The target, a DUF6950 domain-containing protein from unclassified Caudoviricetes: MNYINILEKYNFQELEYGKNDCNIQFLECFEPNIYKEILGRYKTELGGARKAKQLCGYMSIKELVLDNPNIYKPIDVNFVRYGDFFVNNHHIAICLGDKTFAYVDGHFRVVDTKIFTDDVKFKPYRKDI

The starting nanobody, numbered sequentially along its chain: QVQLVESGGGSVQAGGSLRLSCAASGYTDKIYIMGWFRQAPGKEREGVAALNTRDGSTYYADSVKGRFTVSLDNAKNTVYLQMNSLKPEDTALYYCAAGPYPTRPPLSRALYYYWGQGTQVTVSA

Predicted structure:
């Protein structure tokens, strides 16, 4: 899977719920069928949670990841690699190797992965399927 | 990768029966649900029936309850759809699908990762 190609359109873009937010980016990379059904269908964070609950039974990506350990495995921060992702209570960041795609200072862009591996609030996962 | 191959489609008169088969191959150890979807011309693909591969629970669209039965042969990794009392409204391309999410809306197409090519069912009046 070429996550760099998928994420390129979001680079240096501002947040727009339902079109360009970390949930939409995650879904395009990891759950494209959910992405296709939900893209453009909400305009607020609460509206997104409501639509996701209706479509797939989960209100957030964090809930989806935590409830499905058969699909999404926790990863030791020392072994994080391209295609892994970080989750905290509010945000998702997608690991592209030594750089990670994330929301920083009002825009989505790449930053050093070490920012996330050094932050205990961000937990790394890998899709294993 | 999982590959799904449907068979058993065909033409039948109203009131007749057909049995669809879907053989799954590849890395099936992460498949927790298998289901049948259908798409009539000009309509959205809709869920028909699904089966949880771990506990055997089955789910049906209201339009087919009492007429269709989904079942699984674990030894062959094959799911079946027995369709009885067929109606012209059942005419559609029938797809087998499989996915890893056993506990969320079992007939939501967004939760299925793997899809077959489809088999045509035609029910004449």
């Amino acid at each position: 899977m070429n996550y760099i190609n998928i994420l390129e359109k979001y680079n240096f873009q501002e947040l727009e719920y339902g079109k360009n937010d970390c949930n939409i980016q995650f879904l395009e990379c990891f759950e494209p069928n959910i992405y296709k059904e939900i893209l453009g269908r909400y305009k607020t964070e609460l509206g997104g949670a409501r639509k996701a609950k209706q479509l797939c039974g989960y209100m957030s990506i964090k809930e989806l990841v935590l409830d499905n350990p058969n699909i999404y495995k926790p990863i030791d921060v020392n072994f994080v690699r391209y295609g892994d992702f970080f989750v905290n209570n509010h945000h998702i960041a997608i690991c592209l190797g030594d750089k990670t795609f994330a929301y920083v200072d009002g825009h989505f862009r790449v930053v050093d992965t070490k920012i996330f591996t050094d932050d205990v609030k961000f937990k790394p996962y890998r899709k294993d399927i | 990768q999982v590959q799904l191959v449907e068979s058993g489609g065909g033409s039948v008169q109203a009131g007749g029966s057909l049995r669809l088969s879907c053989a799954a191959s590849g890395y099936t150890d992460k498949i927790y649900i298998m289901g049948w979807f259908r798409q009539a011309p000009g309509k959205e693909r809709e869920g028909v029936a699904a089966l949880n591969t771990r506990d055997g629970s089955t789910y049906y669209a209201d339009s087919v309850k009492g007429r269709f039965t989904v079942s699984l042969d674990n030894a062959k990794n094959t799911v079946y759809l027995q369709m009885n009392s067929l109606k012209p409204e059942d005419t559609a391309l029938y797809y087998c699908a499989a996915g890893p999410y056993p506990t969320r809306p079992p007939l939501s197409r967004a939760l299925y990762y793997y899809w077959g090519q489809g088999t045509q069912v035609t029910v004449s009046a």

The site spans helices, loops and strands, and the nanobody meets it mainly through CDR3. The target offers nonpolar surface at Ile34, Leu55, Cys56, Leu64, Ile71 and Ile129, interspersed with charges at Glu31, Glu37, Asp67 and Lys127. All structures and outcomes here come from prediction, with no affinity measured.

The first variant changes Pro102 to Ile and Ser108 to Met in CDR3, and predicted binding is stronger. Ser108 hydrogen bonds to the backbone of target Leu55, whereas Met108 lies against target Leu55 and Cys56. Ile102 only grazes target Asn68 and Asn70, where proline has no steady contact. Methionine plausibly covers more nonpolar surface, though neither replacement is tested alone. Both enter the running best.

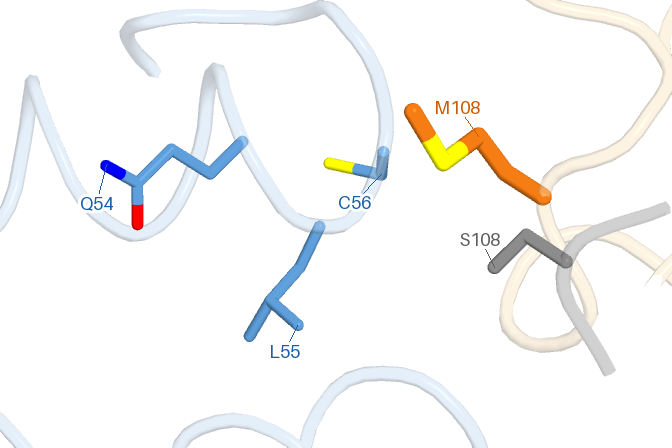
Ser108 to Met, with the old side chain gray, the new one orange, and target Gln54, Leu55 and Cys56 blue. Dashes in these pictures mark polar contacts in a single prediction; the text goes by what most predictions agree on, which may be fewer bonds.

With Tyr101 to Met and Leu111 to Val, also in CDR3, predicted binding is improved. Met101 keeps tyrosine's packing with target Leu64 and Ile71 but gives up target Asn68 and a hydrogen bond to target Glu31. Val111 meets target Cys56 as leucine does, while binder Arg104 loses its salt bridges. These contacts do not explain the gain, although slimmer side chains may fit more easily. Both replacements are carried forward.

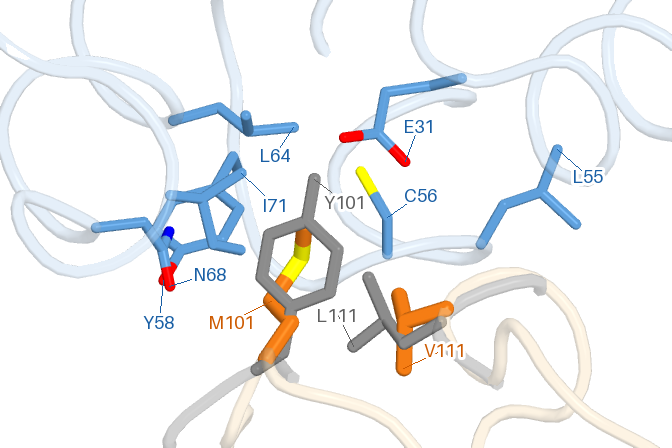
Tyr101 to Met and Leu111 to Val near target Glu31, Cys56, Leu64 and Ile71.

Tyr32 to Trp in CDR1, paired with Tyr114 to Leu in CDR3, makes predicted binding much weaker. Either ring at position 32 rests against target Asn70, and Leu114 loses only a glancing touch on target Ile129. Such small differences leave the drop unexplained. The running best stands.

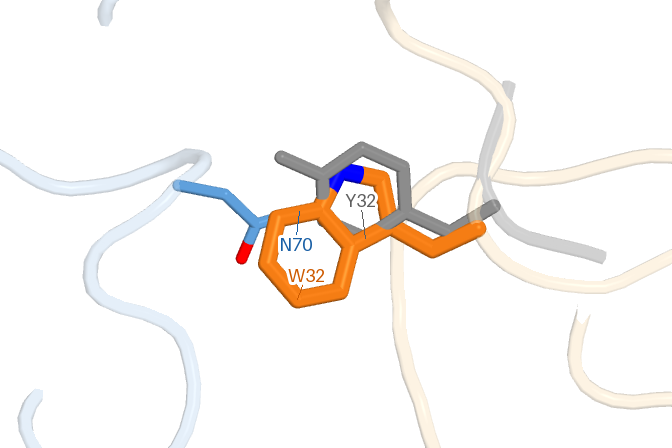
Tyr32 to Trp beside target Asn70.

Changing Pro100 to Ala and Arg109 to Glu in CDR3 greatly reduces predicted binding, and the complex cannot be modelled reliably. In the running best, Pro100 sits against target Ile71 and hydrogen bonds through its backbone to target Asn70, while Arg109 forms a salt bridge with target Glu37. Glutamate would set like charges together, and alanine may loosen the loop. Neither is kept.

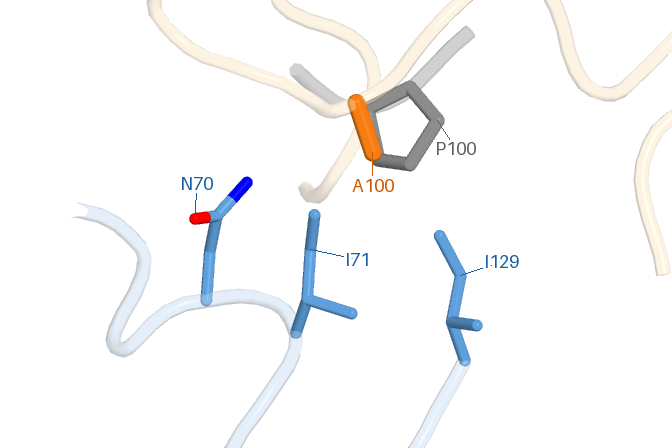
Pro100 to Ala near target Asn70, Ile71 and Ile129.

For Thr103 to Arg with Arg109 to Pro, both in CDR3, predicted binding is far weaker. Thr103 only brushes the target, whereas Arg103 lies along target Tyr58 and forms a salt bridge with target Asp67. Pro109, however, loses the bridge to target Glu37 and may distort the backbone. One ion pair apparently cannot stand in for the other, and the variant is dropped.

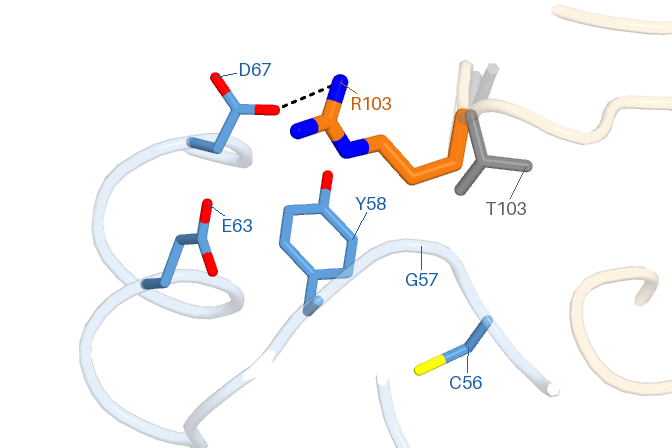
Thr103 to Arg near target Tyr58, Glu63 and Asp67.

Tyr112 to Phe and Tyr113 to His, late in CDR3, sharply reduce predicted binding and leave the nanobody's placement uncertain. Tyr112 bonds to target Asn33 through its backbone, which phenylalanine could also do. Tyr113 hydrogen bonds to target Glu31 and Lys127 and packs against both and target Ile129. The shorter histidine is therefore the likelier cause, but both replacements are discarded.

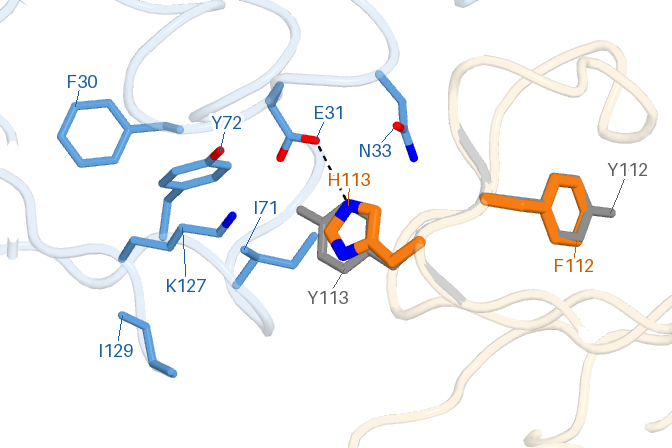
Tyr112 to Phe and Tyr113 to His near target Glu31, Asn33 and Lys127.

The CDR3 pair Thr103 to Phe and Ala110 to Asn gives much weaker predicted binding, with no dependable model of the complex. Thr103 has little contact to lose, but Ala110 nestles against target Ile34 and Glu37. A larger, polar amide may suit that spot poorly, or the phenyl ring may crowd the loop. The running best is retained.

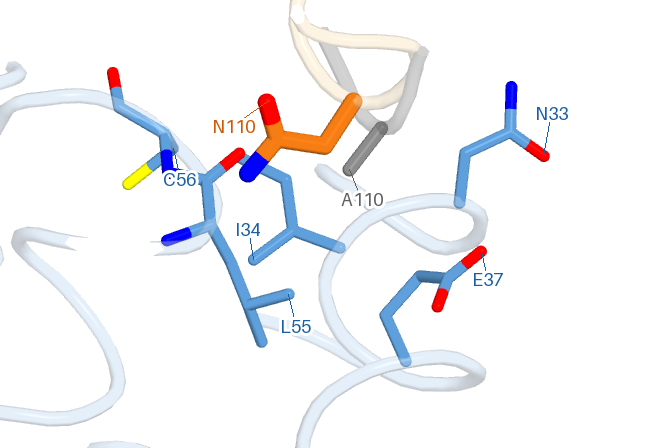
Ala110 to Asn, laid onto the earlier design's pose, near target Ile34, Glu37 and Leu55.

With Tyr113 to Arg and Tyr114 to Trp, predicted binding is greatly reduced, and no trustworthy pose emerges. Arginine could in principle pair with target Glu31, but it would remove the aromatic ring and bring a positive charge toward target Lys127. Tryptophan adds bulk where Tyr114 hardly reaches the target. Neither goes forward.

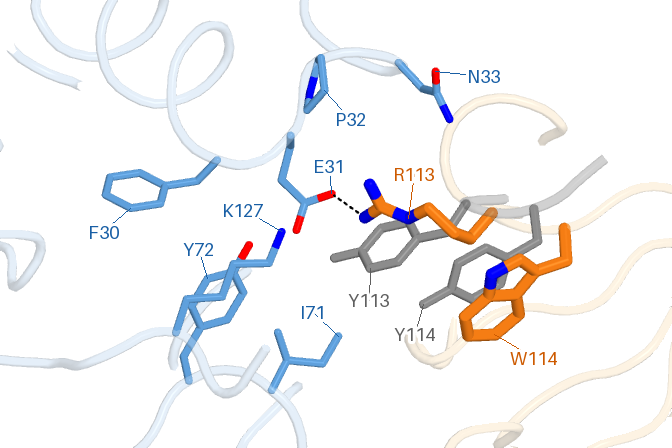
Tyr113 to Arg and Tyr114 to Trp near target Glu31, Asn33 and Lys127.

Ala110 to Val, on its own, makes predicted binding much weaker. Valine keeps alanine's contacts with target Ile34 and Glu37 and adds target Cys56, so lost contact is not the explanation. The branched side chain may be too large for a close-fitting spot: touching more residues need not mean fitting better. Alanine stays.

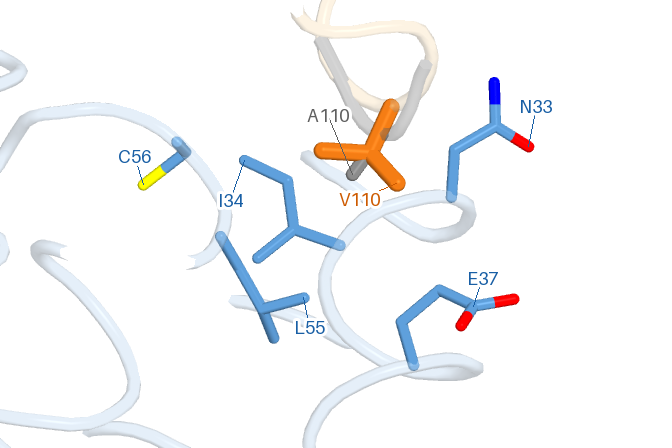
Ala110 to Val among target Ile34, Glu37 and Cys56.

Combining Met108 to Leu with Tyr113 to Phe reduces predicted binding steeply, leaving no credible docked arrangement. Phenylalanine retains the ring but lacks the hydroxyl for hydrogen bonding to target Glu31 and Lys127. Branched leucine may also follow target Leu55, Cys56 and Gly57 less well than flexible methionine. The effects cannot be separated, and the pair is set aside.

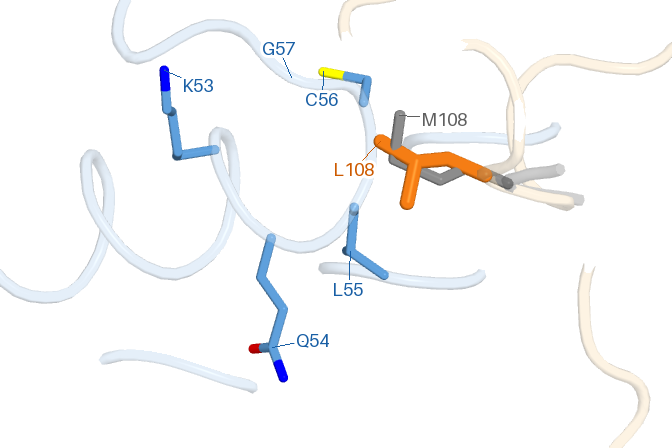
Met108 to Leu beside target Leu55, Cys56 and Gly57.

For Pro100 to Thr with Arg109 to Glu, predicted binding is far weaker and the pose is again unresolved. Threonine removes the proline ring that meets target Ile71, and glutamate would face target Glu37. Repulsion is a plausible common cause in both Glu109 variants, but both also lack Pro100. The running best is unchanged.

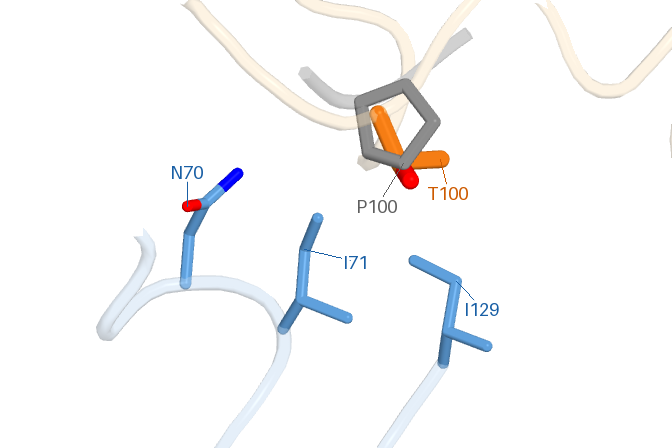
Pro100 to Thr, laid onto the earlier design's pose, near target Asn70, Ile71 and Ile129.

The single replacement Arg109 to Tyr gives weaker predicted binding. Tyrosine still touches target Glu37 and hydrogen bonds to it, but the salt bridge is gone, as is binder Ala110's contact with that glutamate. A neutral donor seems only a partial substitute for a positive charge, and arginine remains.

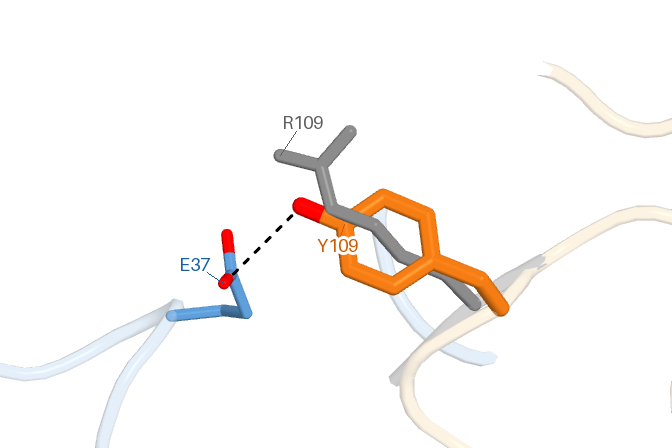
Arg109 to Tyr beside target Glu37.

Lys30 to Arg in CDR1, together with Met101 to Tyr, greatly reduces predicted binding. Arg30 trades packing with target Ile129 for packing and a salt bridge with target Asp128, and no longer sits near the like charge of target Lys73. Tyr101 regains target Glu31 and Asn68. These favorable-looking contacts do not explain the loss. It agrees with a preference for Met101 without isolating it, and neither replacement is adopted.

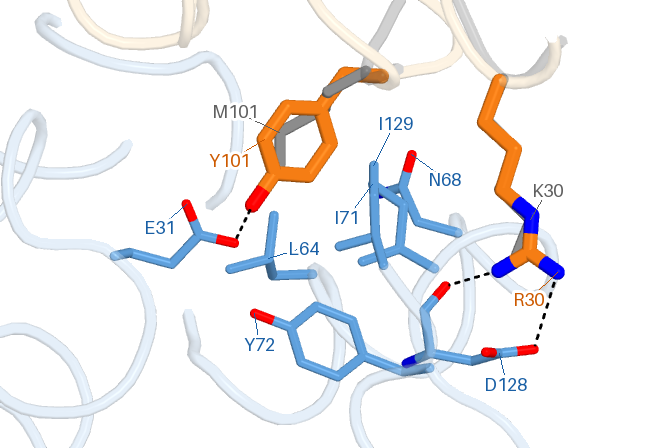
Lys30 to Arg and Met101 to Tyr near target Glu31, Leu64, Asn68 and Asp128.

With Pro105 to Ala in CDR3, predicted binding is stronger. Proline has no steady contact in the running best, whereas alanine meets target Cys56. Nearby, the backbone of binder Ile102 gains hydrogen bonds to target Tyr58 and Asn68, and binder Thr103 bonds to the backbone of target Cys56, although binder Lys30, Met101 and Met108 give up some contact. Removing the ring may let the loop settle against the surface. This variant becomes the running best.

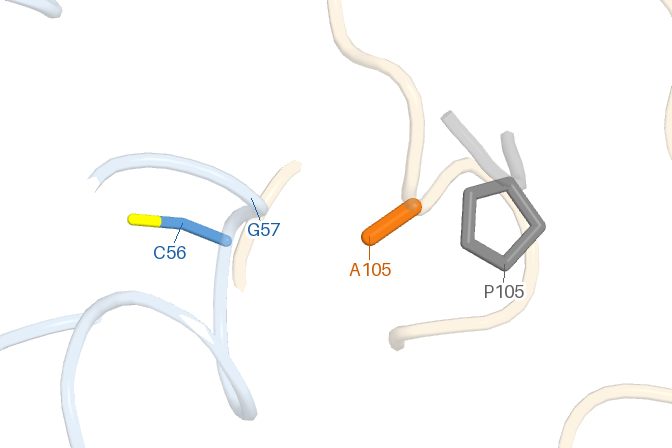
Pro105 to Ala beside target Cys56 and Gly57.

Arg109 to His with Ala110 to Val leaves predicted binding much weaker. Histidine, shorter and mostly neutral, scarcely reaches target Glu37. Valine extends alanine's contact with target Ile34 to target Asn33, Glu37 and Leu55, and binder Arg104 gains salt bridges with target Glu63 and Asp67. These additions apparently cannot offset the lost ion pair and possible crowding, and the variant is dropped.

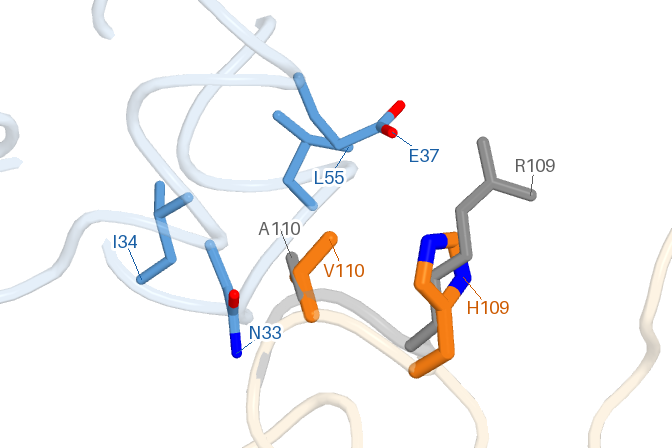
Arg109 to His and Ala110 to Val near target Asn33, Ile34, Glu37 and Leu55.

After Pro100 to Ser and Val111 to Phe, predicted binding is greatly reduced, and the nanobody cannot be placed with confidence. Serine would offer target Ile71 and Ile129 less nonpolar surface than proline, while phenylalanine may be too bulky where valine meets target Cys56. Either could be responsible, and neither is kept.

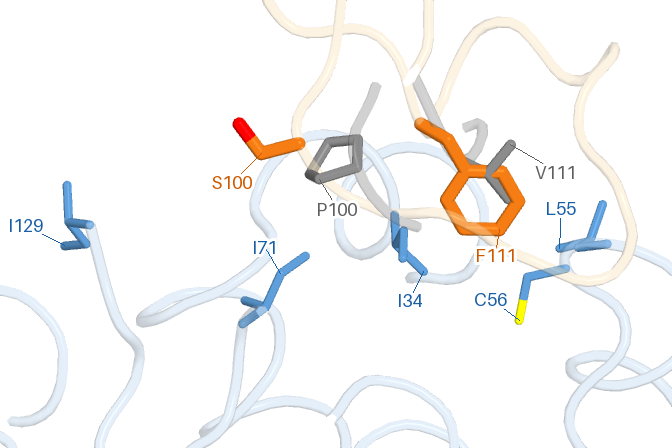
Pro100 to Ser and Val111 to Phe near target Cys56, Ile71 and Ile129.

The best design overall carries Tyr101 to Met, Pro102 to Ile, Pro105 to Ala, Ser108 to Met and Leu111 to Val. Its predicted binding is far stronger than that of the starting nanobody, and its interface is modelled with confidence.

Its sequence is: QVQLVESGGGSVQAGGSLRLSCAASGYTDKIYIMGWFRQAPGKEREGVAALNTRDGSTYYADSVKGRFTVSLDNAKNTVYLQMNSLKPEDTALYYCAAGPMITRAPLMRAVYYYWGQGTQVTVSA

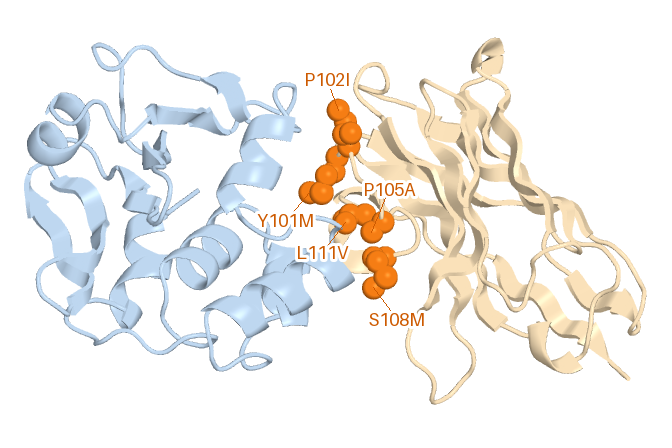
The final complex, with the target pale blue, the binder pale orange and the side chains that differ from the start as orange spheres.

Against this target, the predictions favor a CDR3 that combines polar anchors with compact or flexible nonpolar side chains. The anchors are Arg109, whose charge pairs with target Glu37, and probably Tyr113, whose ring and hydroxyl engage target Glu31 and Lys127. Single replacements support alanine at binder position 110, against target Ile34, and at 105, against target Cys56. Evidence from paired replacements favors Pro100 by target Ile71 and Ile129, Met101 by target Leu64, Met108 by target Leu55 and Val111 by target Cys56. Backbone hydrogen bonds from binder Ile102 and Tyr112 help complete the fit.

The predictions argue against losing the positive charge at binder position 109, enlarging 110 or restoring proline at 105, and less directly against replacing Pro100 or Tyr113. Added salt bridges elsewhere do not rescue any variant that loses Arg109, and extra contacts alone are a poor guide to predicted binding.